Client: Which surface of the target, a bacterial transcriptional repressor, does this nanobody cover?

Target: MNRTHEAQWILDILTDRGQKITTPRQAMAQIIATRTGVFSPNEIIEDATGMDRVTVYRILDLFELLDIIHPVLTHHGEKHYEVHGTAHHHHIVCTGCEKTSCIDCTEKRKKAKGFTQLHHSVVFTGLCEHCSRI

Starting nanobody: QVQLVESGGGLVQAGGSLRLSCAASGYANYIRVFGWFRQAPGKEREGVAAMDVKTDSTLYADSVKGRFTISRDKGKNTVYLQMDSLKPEDTATYYCAARYTSSSSAPYDHWGQGTQVTVSS

In silico complex, binder last:
Amino acid sequence: MNRTHEAQWILDILTDRGQKITTPRQAMAQIIATRTGVFSPNEIIEDATGMDRVTVYRILDLFELLDIIHPVLTHHGEKHYEVHGTAHHHHIVCTGCEKTSCIDCTEKRKKAKGFTQLHHSVVFTGLCEHCSRI
Amino acid sequence: QVQLVESGGGLVQAGGSLRLSCAASGYANYIRVFGWFRQAPGKEREGVAAMDVKTDSTLYADSVKGRFTISRDKGKNTVYLQMDSLKPEDTATYYCAARYTSSSSAPYDHWGQGTQVTVSS
């Protein structure tokens, strides 16, 4: 499928799990589908229009419950997420400006005895070039 | 659901002006970007102008820069396309479109039925 339909898989999960496709949920599905790395609720709130913080957090909670997104770290008291099922990457966060980047994953483990649905997430921290010079 | 209705199309002589309107109804407050598109017979649909309603940033196709202006009425979910110095090559069906994110990689999910603009020589 081309990139112009990336939000549809989220809408399909909502429908399959008996959830109504409300306009705020449709908007969030489109916003979330454009994310390729780690994101915070504040980044989502900044992209959204007409949606207050309470609504954004409620929908993020729903999307986490439905395994559309999953938490990967907590930073300054706020959960950060990535979209489930995207190409797996590790992340690096600048401790000065909070700029993020992706690093390719080299982990090959697919099994652990007694567990299914394995997932791992690795976040590096450091200083970006700009913040290193200050 | 969001509905988009265009109006203001018509027949105009080259060098003339038209103002298109796009009225958004339903849960339109969640729209982040409005776009104007056009399609001439036998041609692919092309983007003409877009506006981010949160930042008021605008974008124009090179072929219409300086001649077309996108604007909006904050009190109403209405977006306009002022078209000046019209040329016969501007003849097309004009569509209003909307999406919920500022990301240009996301599709426009809502489309109007279009309004015809015909520019005579």

Consultant: A mostly helical patch, spanning target T23 to T34 and I45 to D47, plus the loop from A48 to M51. Numbering is sequential along each chain, not an antibody scheme. All structures and binding effects here are predicted rather than measured.

Client: Does N29->T/Y30->H, in CDR1, compromise binding relative to the start?

Consultant: Yes, severely, by prediction. Binder Y30 lies against target T23, P24, G50 and M51, while N29 only grazes the loop. The mutant has no reliable pose, perhaps because the smaller ring covers that patch less well.

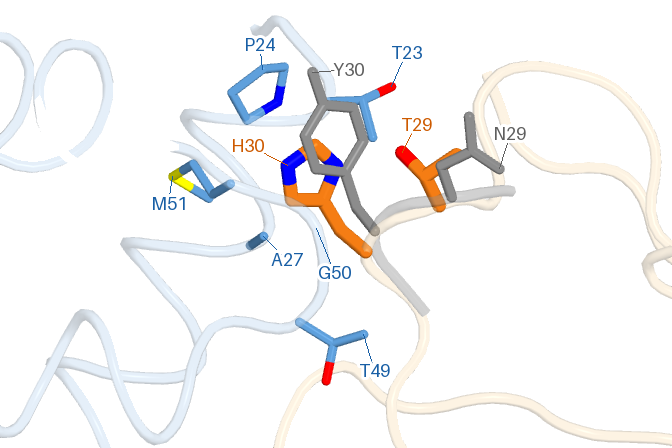
N29->T/Y30->H near target T23, P24 and M51, with old side chains gray, new ones orange and target residues blue. These views use one predicted model apiece and draw its polar contacts as dashes; the text counts only contacts that most of the models share.

Client: Is N29->S/Y30->S harmful or helpful to the complex?

Consultant: Very harmful in the model. Serine cannot span the tyrosine's patch, which may be why no convincing complex forms.

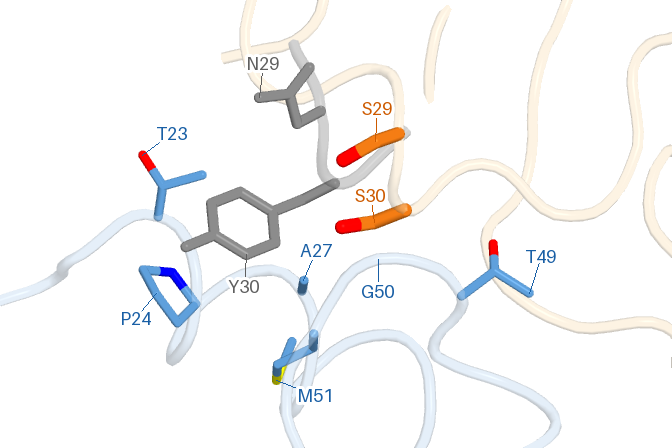
N29->S/Y30->S near target T23, P24, G50 and M51.

Client: With R32->H/Y100->H, should we expect improvement?

Consultant: No, expect a steep decline, with no dependable pose. In CDR1, R32 makes a salt bridge to target D47 and hydrogen bonds to the E46 and D47 backbone. In CDR3, Y100 rests on target T23, Q26, A27 and Q30. Histidine, shorter and mostly uncharged, probably substitutes poorly.

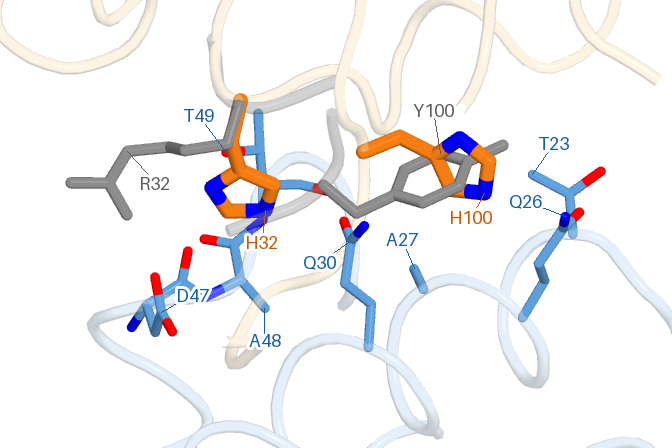
R32->H/Y100->H overlaid on the earlier pose, near target Q26, Q30 and D47.

Client: Would you keep I31->L/T101->S or drop it?

Consultant: Drop it; predicted binding suffers greatly and the pose becomes uncertain. Binder I31 merely brushes target T49, but T101 nestles against target Q30 and I31 and hydrogen bonds to D47. Serine retains the hydroxyl, so the missing methyl may matter.

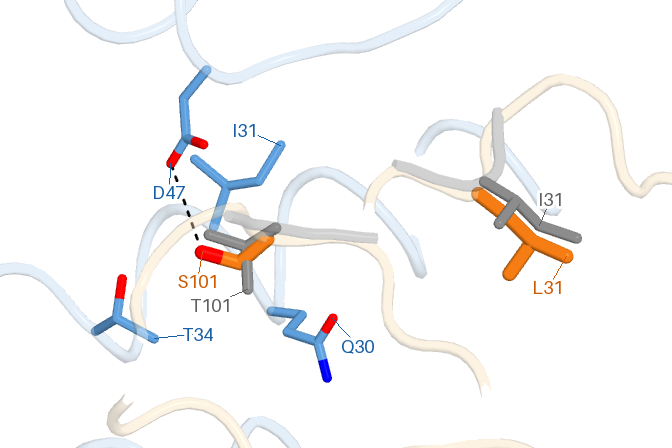
I31->L/T101->S with target Q30, I31 and D47.

Client: Your call on N29->S/S102->L: keep, cut or indifferent?

Consultant: Cut; modelled binding is far worse, without a credible pose. Binder S102 hydrogen bonds to target D47 through both backbone and side chain. Leucine would put a greasy group beside that charge, though N29 changes too.

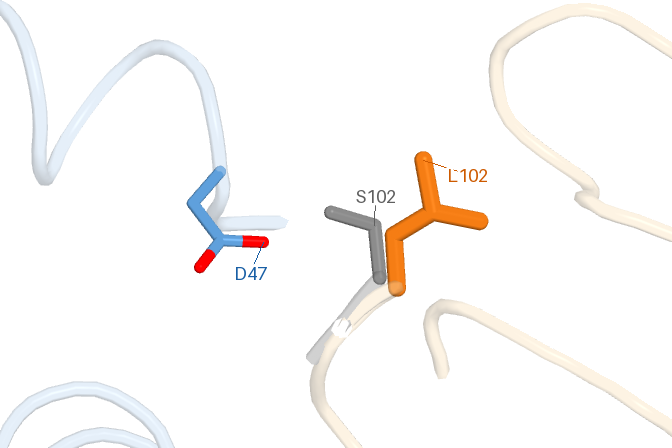
S102->L beside target D47.

Client: Does Y27->I/T101->M compromise binding?

Consultant: Yes, the prediction is much poorer and the placement unresolved. Binder Y27, in CDR1, leans on target T23. Isoleucine offers less surface there, and methionine lacks T101's hydroxyl for target D47; either could contribute.

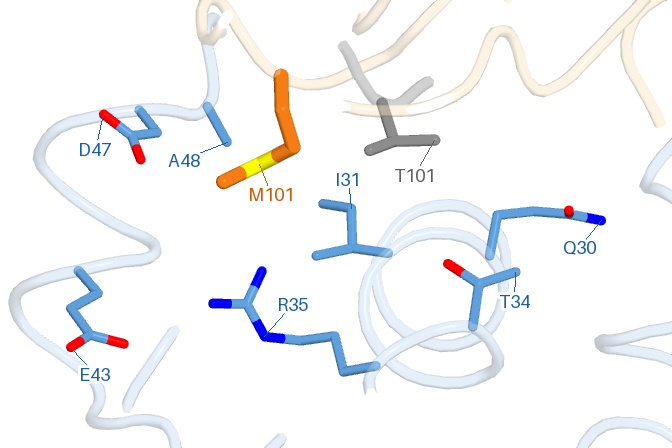
T101->M near target Q30, I31 and D47.

Client: Is Y100->Q/S105->V harmful or helpful?

Consultant: Predicted to be very harmful, leaving no trustworthy pose. Binder S105 only skims target T34, so I suspect the loss of Y100's flat ring against the helix.

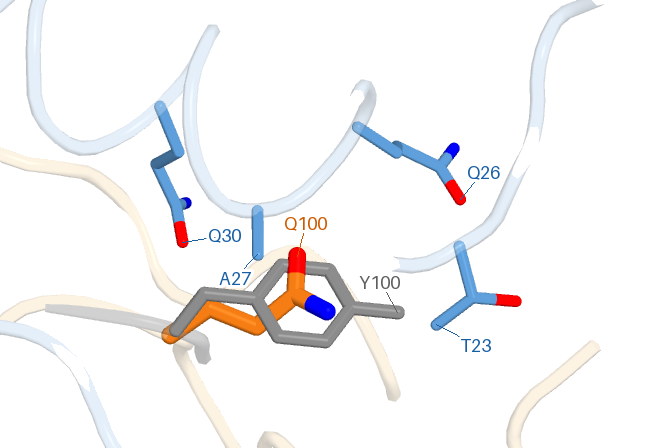
Y100->Q beside target T23, Q26, A27 and Q30.

Client: If we introduce Y27->E/N29->Q, should the binder improve?

Consultant: Yes, a large improvement is expected, and this becomes the working design. E27 preserves the packing on target T23 and adds a hydrogen bond, a natural pairing of carboxylate and hydroxyl. Q29, like the asparagine, hardly reaches target T49 and G50. The new bond is a plausible cause, but the replacements aren't tested separately.

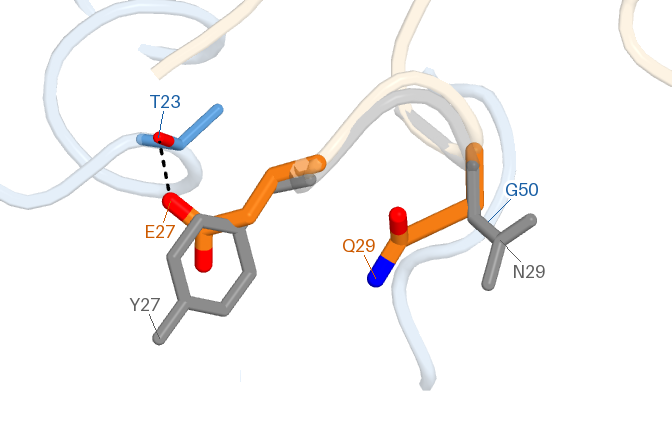
Y27->E/N29->Q near target T23 and G50.

Client: Keep or drop Y30->L/I31->T?

Consultant: Drop it; computed binding falls far below the working design. L30 touches the same target residues as tyrosine, and T31 stays marginal at target T49. Binder R32 does lose packing against target D47, but the contacts hardly explain so large a decline.

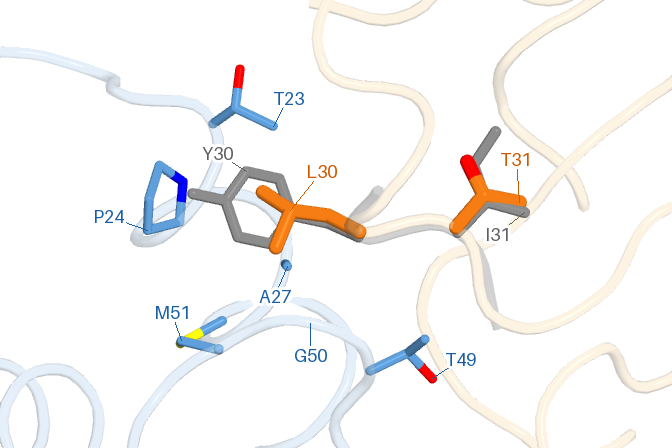
Y30->L/I31->T near target P24, T49 and M51.

Client: Give me a call on I31->L/D109->T.

Consultant: Keep; predicted binding improves, so both join E27 and Q29 in the working design. L31 still just brushes target T49, while T109, in CDR3, gives up aspartate's hydrogen bond to target Q30. The contacts don't explain the gain. Leucine's acceptability here does cast more suspicion on T101->S in the earlier pairing.

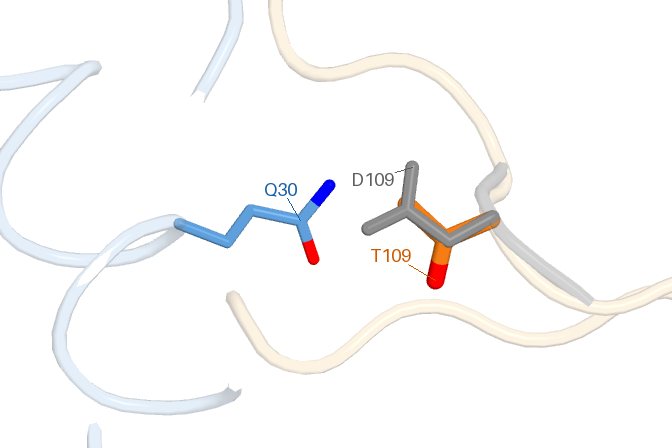
D109->T beside target Q30.

Client: Does Y30->S/K54->W compromise the working design?

Consultant: Yes, badly, and the model finds no firm pose. Binder K54, in CDR2, hydrogen bonds to the backbone of target I45, E46 and A48, where a helix ends. Tryptophan cannot mimic that charged amine, but Y30's packing ring also disappears, so the cause is ambiguous.

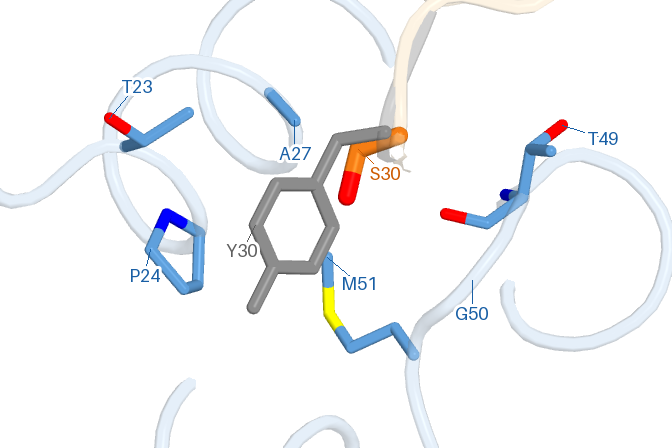
Y30->S overlaid on the earlier pose, near target T23, P24 and M51.

Client: Is Y100->R/T101->I harmful or helpful?

Consultant: Strongly harmful, as computed, with no settled pose. Arginine replaces the ring along the target helix with a flexible, charged chain. Isoleucine keeps threonine's branching but cannot hydrogen bond to target D47. Both are plausible liabilities.

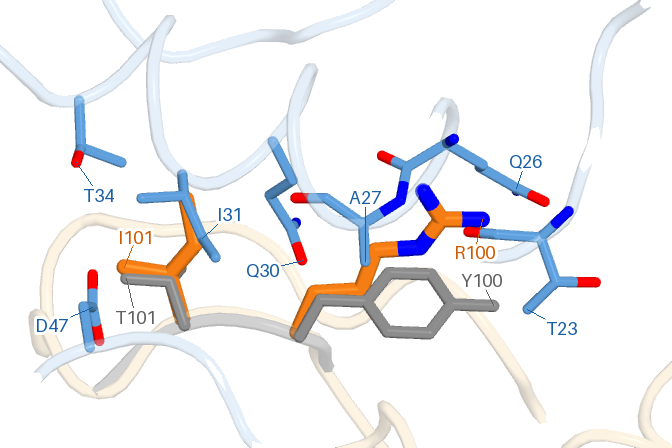
Y100->R/T101->I overlaid on the earlier pose, near target A27, Q30 and D47.

Client: Should we expect R32->I/T101->Y to improve things?

Consultant: No, expect a large decline and an undetermined pose. Two of target D47's partners change together: the positive charge goes, and the compact threonine becomes a ring that may not fit.

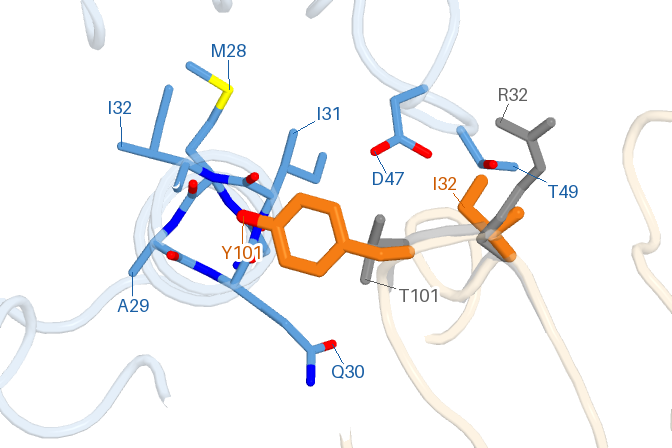
R32->I/T101->Y overlaid on the earlier pose, near target Q30, I31 and D47.

Client: Would you keep R32->F/Y100->F?

Consultant: Drop it; predicted binding is much weaker. F100 retains the tyrosine's contacts. F32 sits against target D47, A48 and T49, and binder Q29 and K54 gain packing on the loop, but arginine's salt bridge and hydrogen bonds vanish. I infer that extra packing cannot replace those polar bonds.

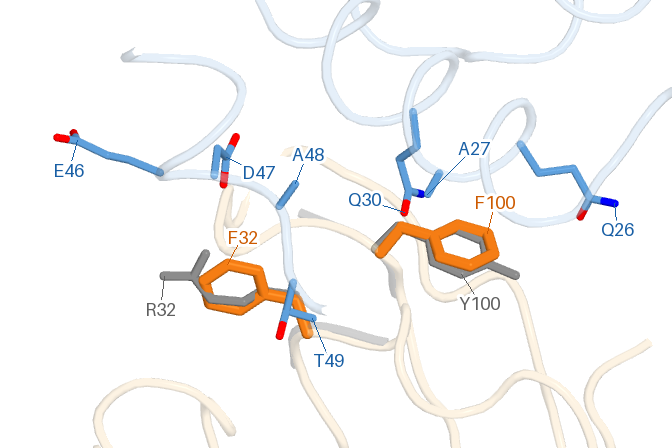
R32->F/Y100->F near target Q30, E46 and D47.

Client: Keep, cut or indifferent on Y30->H/S105->G?

Consultant: Cut; modelled binding worsens. H30 keeps a pose in this background, touching target T23, P24 and M51 and trading packing on G50 for hydrogen bonds to the T49 and G50 backbone. G105 loses the contact serine now makes with target H5, and binder A106 leaves target Q30. Those losses may outweigh the new bonds.

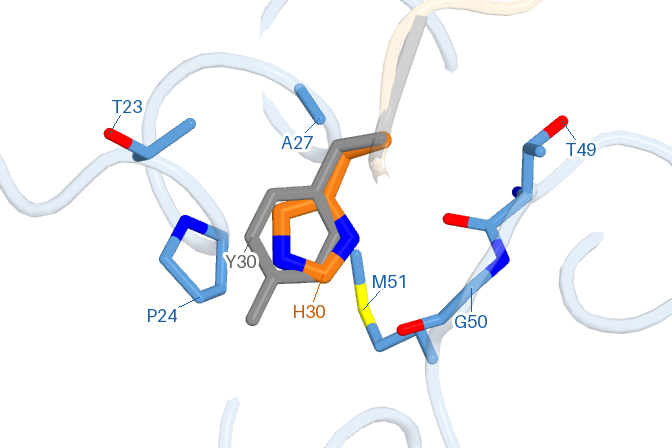
Y30->H near target T23, T49, G50 and M51.

Client: Which design is best overall?

Consultant: The one carrying Y27->E/N29->Q/I31->L/D109->T, predicted to bind far better than the start, with a confidently modelled interface.

Final nanobody: QVQLVESGGGLVQAGGSLRLSCAASGEAQYLRVFGWFRQAPGKEREGVAAMDVKTDSTLYADSVKGRFTISRDKGKNTVYLQMDSLKPEDTATYYCAARYTSSSSAPYTHWGQGTQVTVSS

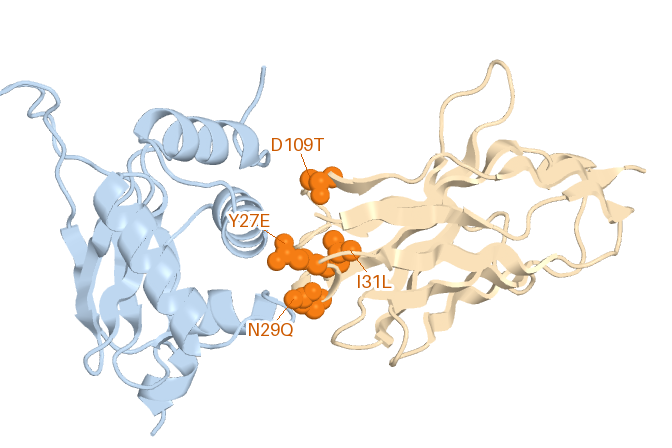
The final complex, target pale blue and binder pale orange, with side chains changed from the start as orange spheres.

Client: So what does this target want from a binder?

Consultant: The predictions favor polar partners around target D47: positively charged R32, small hydroxyl-bearing T101 and S102, and K54 for the nearby backbone. They favor aromatic rings at binder 30 and 100, covering the target's P24/M51 patch and Q26–Q30 stretch, and a hydrogen bond acceptor such as glutamate at binder 27 for target T23. Binder 29, 31 and 109 have some latitude. Avoid shrinking the tyrosines or putting hydrophobic bulk in place of the polar anchors, remembering that every mutant pairs two replacements, so individual roles remain inferences.